# Mutating a nanobody against a Halobacillus acetyltransferase

Target, a GNAT-family acetyltransferase: MIREAVIDDANNLAELMKTLGYPATENEMRRRLEVILPHNDFKTFVYDSTEGVIGMIGMSFSYAYHTDSPHVRVIAFVVDRKHQGEGVGRLLMKEAEQWSEVKGDKTIQLNSGNRKEREVTHKIYEGFGFVGKATGFYKKL

Starting nanobody, numbered sequentially: QVQLQESGGGLVQAGGSLRLSCAVSGITGRIYNAYWYRQAPGKQRELVAIIYLSGSTAYADSAKGRFTISRDNTKNTVYLQMDNLKPEDTAVYYCNAQVEPEWYWGQGTQVTVSS

The two are predicted to dock like this:
């Protein structure tokens, strides 16, 4: 079932980050969650099953300079590999959309790498109604 | 079968208060997250308030400071206390709840606020 994440989810969320390609220790994840979870501009939902936490969606909320409408950015969205294709992602996205709506959001955004191996993932996002629109630019400081 | 039944609507003068109830029946588990929506004539349905399983809440700007969502898990009931009502609050109010594995809707209850 979909619930808010708690600090004690740190180990399960660290394991989910491996699936997303970003391995983390439980202690690293706990430190991140200690900042994220109490912050009003972030929201994190998990799918809590009888087998434990098998999926998550994390979001940030921000205002914009170019419009009065705020926006929500999905910053992590992952389902455990052995539970993919079971509708978990759709349920997580529905909860995210409800939180975005109550915040007054008219647009949900995410970034996904434009590498070829991500083409299946991009089709999944298109199935949720996302449209690819922009290129991300990154600079090391 | 999971069923959601709203009650507590009616006619009230501006500045008045109403308390809506959403009784959830036919469940073998618990209510997870719950939501109040409303729809005024000719308008799109809008989300007014959320209460999560943890008890934390979120509100639309139009409701903040005037509306309070709450829950009683022993009665499987969700509430919306509406204070300082305005004519703009006139709508059919719908309960929505996540009960494993799906979201369920009530039939709605009419709230009419006269000036």
């Amino acid at each position: 079932m979909i619930r808010e994440a708690v600090i004690d989810d740190a180990n399960n969320l660290a394991e989910l980050m491996k699936t997303l390609g970003y391995p983390a220790t439980e202690n690293e994840m706990r430190r991140r969650l200690e900042v994220i979870l109490p912050h009003n501009d972030f929201k994190t939902f998990v799918y809590d099953s009888t087998e434990g936490v098998i999926g998550m969606i994390g979001m940030s909320f921000s205002y914009a300079y170019h419009t009065d409408s705020p926006h929500v950015r999905v910053i992590a969205f992952v389902v455990d590999r052995k539970h993919q294709g079971e509708g978990v992602g759709r349920l997580l996205m529905k909860e995210a959309e409800q939180w975005s709506e109550v915040k007054g959001d008219k647009t949900i955004q995410l970034n996904s790498g434009n590498r070829k191996e991500r083409e299946v993932t991009h089709k999944i996002y298109e199935g949720f109604g996302f449209v690819g629109k922009a290129t991300g630019f990154y600079k090391k400081l | 079968q999971v069923q959601l039944q709203e009650s507590g609507g009616g006619l009230v003068q501006a500045g008045g208060s109403l308390r809506l109830s959403c009784a959830v029946s036919g469940i073998t588990g618990r209510i997870y997250n719950a939501y109040w929506y409303r729809q005024a004539p000719g308008k799109q349905r809008e989300l007014v308030a959320i209460i999560y399983l943890s008890g934390s809440t979120a509100y639309a700007d139009s409701a903040k400071g005037r509306f309070t969502i709450s829950r009683d898990n022993t009665k499987n009931t969700v509430y919306l206390q509406m204070d300082n009502l305005k004519p703009e609050d006139t709508a059919v109010y719908y309960c929505n709840a996540q009960v494993e594995p799906e979201w369920y809707w009530g039939q709605g209850t009419q709230v009419t606020v006269s000036s």

All structures and mutation effects here are computed, not measured.

## G55D and E100Y

Q: Is this candidate predicted to outperform the incumbent, initially the starting nanobody?

A: No, it underperforms. Binder residue 55 makes no stable contact before or after. In CDR3, Tyr100 keeps the packing against target Met1 and adds packing and a hydrogen bond with target Tyr47. However, binder Gln98 loses its contacts with target Met1 and Ile2, which may outweigh that gain.

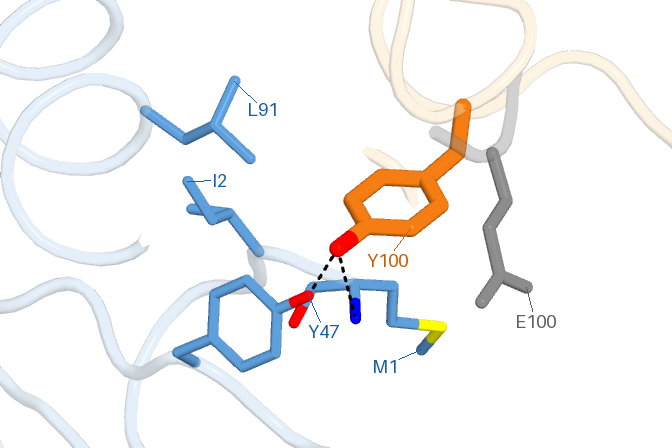
E100Y near target Met1, Ile2, Tyr47 and Leu91, with the old side chain gray, the new orange and the target blue. The close-ups each come from a single predicted structure, whose polar contacts are dashed; the text follows the consensus of the predictions, so the two can differ.

## Y35F and S54D

Q: Is this candidate expected to bind more tightly than the incumbent?

A: No, predicted binding is far weaker, with no reliable pose. Phenylalanine lacks the hydroxyl through which CDR1's Tyr35 hydrogen-bonds to target Glu95 and Gln98. In CDR2, Asp54 puts a negative charge where serine bonded to target Glu4. Either could be responsible.

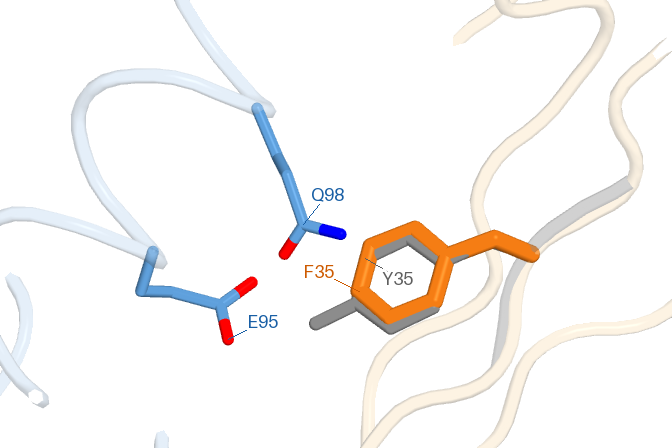
Y35F overlaid on the earlier pose, beside target Glu95 and Gln98.

## Y35N, I50A and W103D

Q: Should this combination be avoided?

A: Yes, predicted binding drops sharply, and the placement is uncertain. Three large binder side chains shrink along one target helix: Tyr35 at Glu95 and Gln98, Ile50 at Val102, and Trp103 at Leu91, Lys94, Glu95 and Gln98. Much of the packing probably disappears.

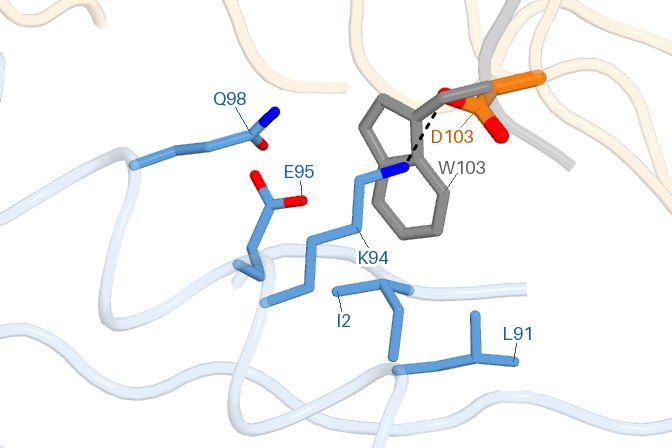
W103D with target Ile2, Leu91, Lys94, Glu95 and Gln98.

## Y32D and I50F

Q: Does this candidate hold the target any differently in the prediction?

A: Yes, far less well, with no dependable pose. Binder Tyr32 rests against target Met1, and Ile50 against target Val102. Charged aspartate may suit methionine poorly, while a rigid phenyl ring may not fit isoleucine's space.

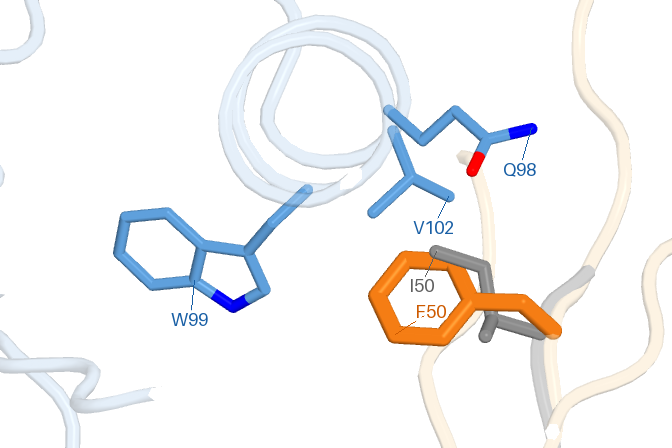
I50F overlaid on the earlier pose, near target Gln98, Trp99 and Val102.

## Y35K and I50L

Q: Is this candidate predicted to outperform the incumbent?

A: No, it falls far short and has no convincing pose. Lysine could pair with target Glu95, but lacks the ring that binder Tyr35 lays against target Gln98. Leucine stays hydrophobic but changes the branching beside target Val102.

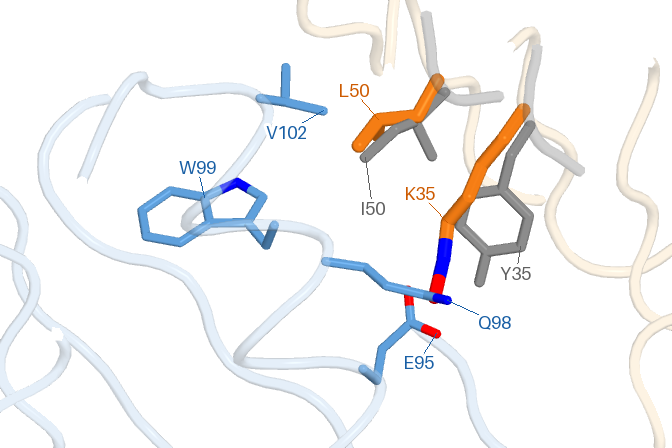
Y35K and I50L with target Glu95, Gln98, Trp99 and Val102.

## Y52L, E100K and P101R

Q: Is tighter binding expected from this candidate?

A: No, predicted binding is much weaker, and the pose is unresolved. Binder Tyr52 covers Glu4, Lys43 and Phe45 on the target's strands, a patch leucine may be too small to span. The other mutations bring positive charges near target Met1, where binder Glu100 packed and Pro101 made glancing contact.

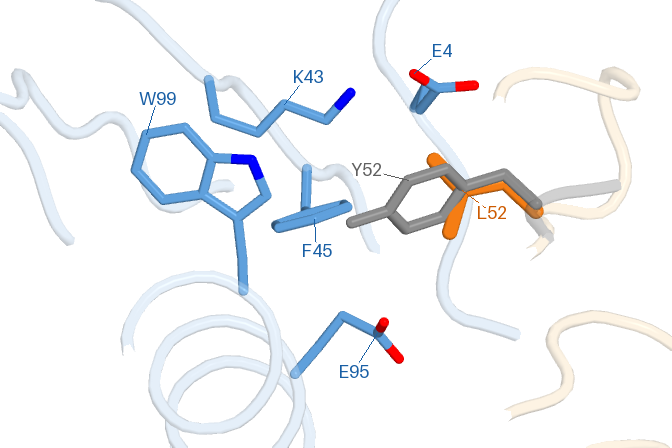
Y52L overlaid on the earlier pose, with target Glu4, Lys43, Phe45, Glu95 and Trp99.

## A58L, Q98W and E100T

Q: Should these mutations be avoided?

A: Together, yes: predicted binding falls steeply. Binder Leu58 gains packing on target Val102, but Trp98 keeps only the Met1 contact, losing glutamine's hydrogen bonds to target Glu95 and the Ile2 backbone. Thr100 merely grazes Met1, and binder Ser56 and Trp103 also lose hydrogen bonds. These losses plausibly swamp the gain.

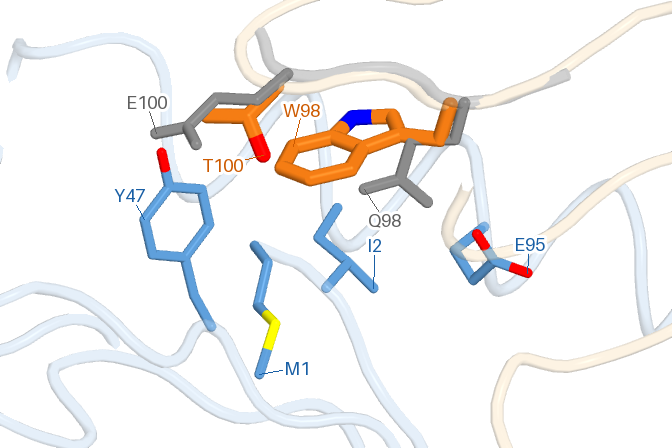
Q98W and E100T with target Met1, Ile2, Tyr47 and Glu95.

## Y35H and Y59I

Q: Does this candidate change the predicted hold?

A: Yes, it loosens greatly, leaving no trustworthy pose. Histidine is aromatic and polar, but may be too short to bridge target Glu95 and Gln98 as binder Tyr35 does. Binder Tyr59 only brushes target Val102, making position 35 the likelier cause.

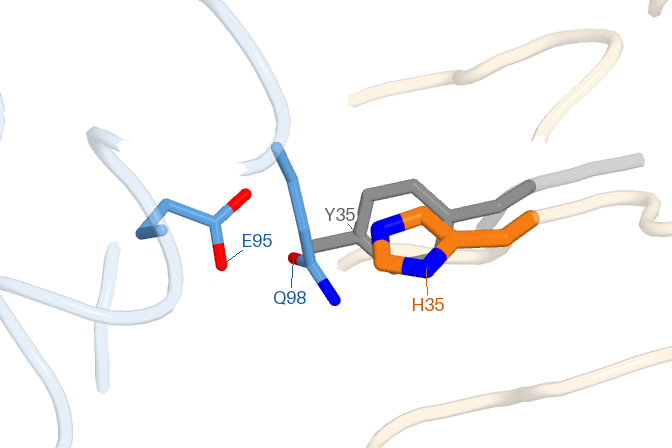
Y35H beside target Glu95 and Gln98.

## Y32F and S54T

Q: Is this candidate predicted to outperform the incumbent?

A: No, they perform about alike, and the incumbent stays. Binder Phe32 still lies against target Met1, suggesting that tyrosine's hydroxyl is dispensable here. Thr54 retains a hydroxyl and the hydrogen bond to target Glu4.

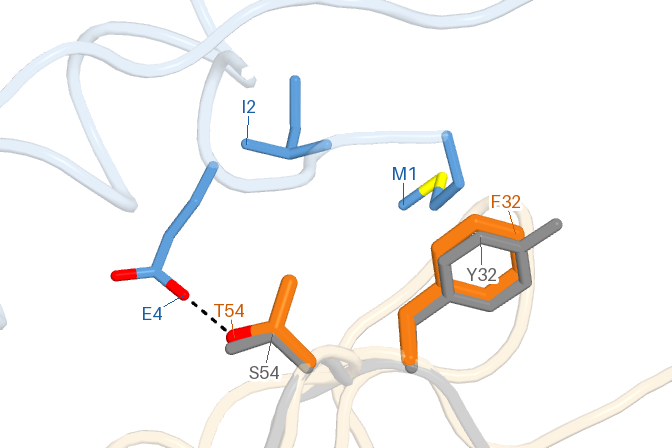
Y32F and S54T with target Met1, Ile2 and Glu4.

## S56T and V99I

Q: Is this candidate expected to bind more tightly?

A: Yes, predicted binding is tighter, and it becomes the incumbent. Binder residue 56 trades its hydrogen bond to target Glu4 for faint contact with Glu4 and Lys43, while residue 99 loses its marginal touch on target Met1. The contacts do not explain the improvement.

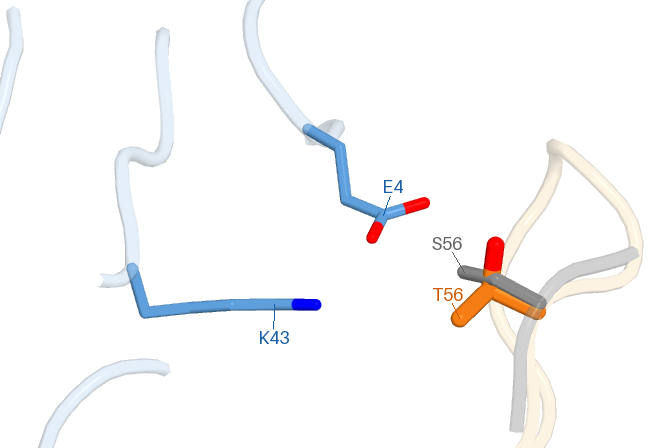
S56T near target Glu4 and Lys43.

## Y35K and W103S

Q: Should this pair be avoided?

A: Yes, predicted binding drops heavily. Binder Lys35 forms a salt bridge with target Glu95 and a hydrogen bond with target Gln98, but tyrosine's packing is gone, and Ser103 keeps none of tryptophan's helix contacts. Binder Leu47 leaves target Glu101, while Tyr32 reaches target Arg3 and Asp48. The nanobody appears to shift, and the salt bridge does not compensate.

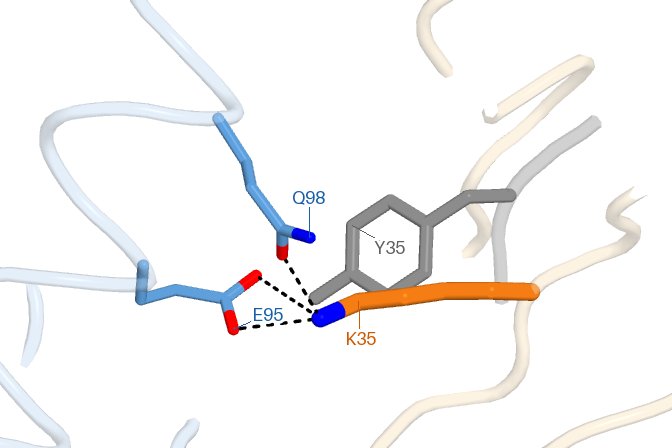
Y35K beside target Glu95 and Gln98.

## A58V and P101D

Q: Does this candidate hold on any differently in the prediction?

A: Yes, it holds on better and becomes the incumbent. In CDR2, Val58 packs against target Val102, which alanine scarcely reached. In CDR3, Asp101 turns proline's glancing contacts into hydrogen bonds with target Tyr47 and the Met1 backbone, plus packing on Tyr47 and Leu91. Either mutation, or both, may help.

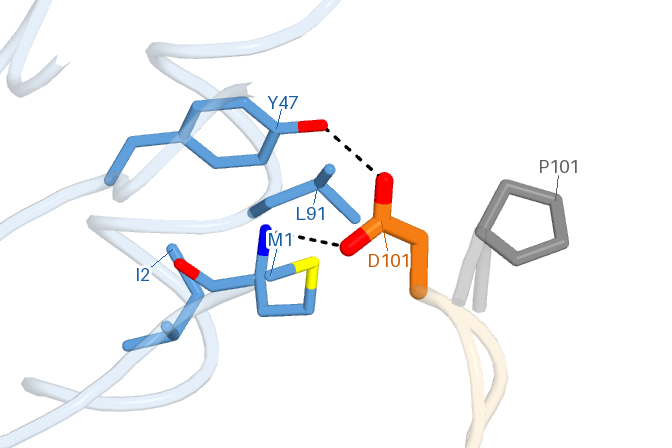
P101D with target Met1, Ile2, Tyr47 and Leu91.

## Y35T, I50M and T56K

Q: Is this candidate predicted to outperform the incumbent?

A: No, it does far worse, with no credible pose. Threonine probably cannot match binder Tyr35's reach to target Glu95 and Gln98. Flexible methionine replaces the branched contact with target Val102, and Lys56 brings positive charge near both Glu4 and Lys43 of the target.

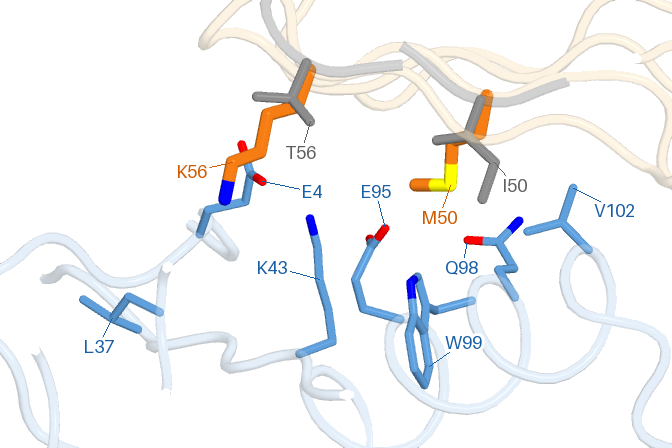
T56K and I50M overlaid on the earlier pose, with target Glu4, Leu37, Lys43, Glu95, Gln98, Trp99 and Val102.

## Y32N, L53G and T56S

Q: Is tighter binding expected from this candidate?

A: Yes, predicted binding improves, making it the incumbent. Binder Asn32 keeps the packing on target Met1 and adds a hydrogen bond to the Ile2 backbone. Restored Ser56 bonds to target Glu4 again, while position 53 still has no stable contact. Binder Asn33, Gln98 and Asp101 lose their bonds to the target's N-terminal backbone, so the contacts only partly explain the gain.

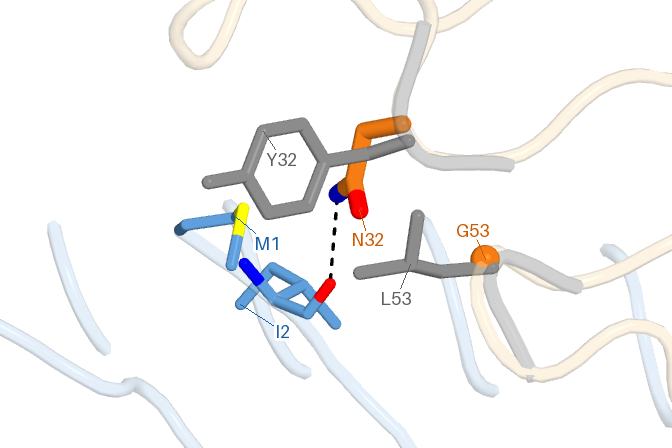
Y32N and L53G with target Met1 and Ile2.

## N33M, Y35L and I50Y

Q: Should this combination be avoided?

A: Yes, predicted binding falls sharply, and no pose is reliable. Nonpolar replacements cannot reproduce the hydrogen bonds from binder Asn33 to target Glu95, or from Tyr35 to Glu95 and Gln98. Tyr50 may also crowd target Val102.

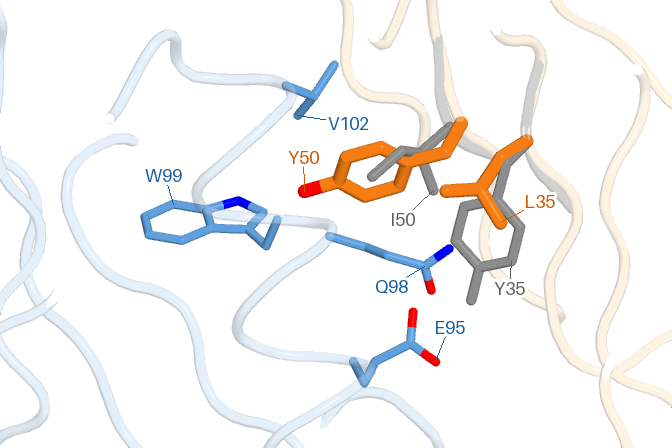
I50Y and Y35L overlaid on the earlier pose, with target Glu95, Gln98, Trp99 and Val102.

## What the target wants

The best design carries Y32N, L53G, A58V, V99I and P101D. It has a confidently modelled interface and is predicted to bind far better than the start.

Final sequence: QVQLQESGGGLVQAGGSLRLSCAVSGITGRINNAYWYRQAPGKQRELVAIIYGSGSTVYADSAKGRFTISRDNTKNTVYLQMDNLKPEDTAVYYCNAQIEDEWYWGQGTQVTVSS

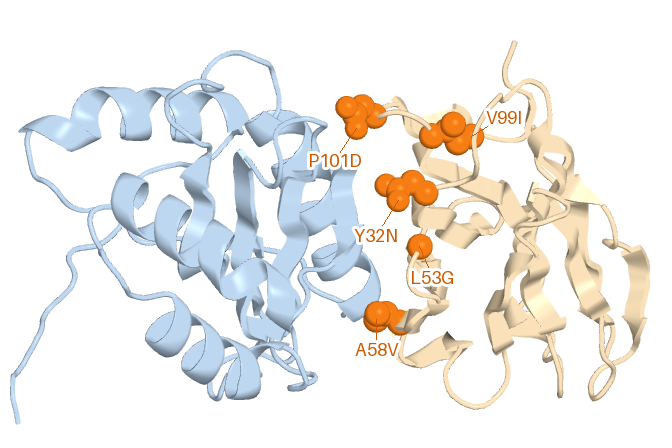
The final complex, with the target pale blue, the binder pale orange and changed side chains as orange spheres.

The predictions favor hydrogen-bond partners for target Glu95 (binder Asn33, Tyr35 and Gln98) and target Gln98 (binder Tyr35, Tyr37, Asn96 and Trp103). Along that helix they favor hydrophobic cover: binder Trp103 over Leu91 and Lys94, and binder Leu47, Ile50 and Val58 around Val102.

On the target's strands, they favor binder Tyr52 across Glu4, Lys43 and Phe45, with small hydroxyl side chains at binder positions 54 and 56 near Glu4. Binder Asn32 suits the target's N-terminus, and Asp101 suits target Tyr47.

They argue against replacing binder Tyr35, Ile50 or Trp103, since every candidate that does so fares far worse, and against trading several established contacts for a new one. Because mutations always come in groups, each single-position preference remains an inference.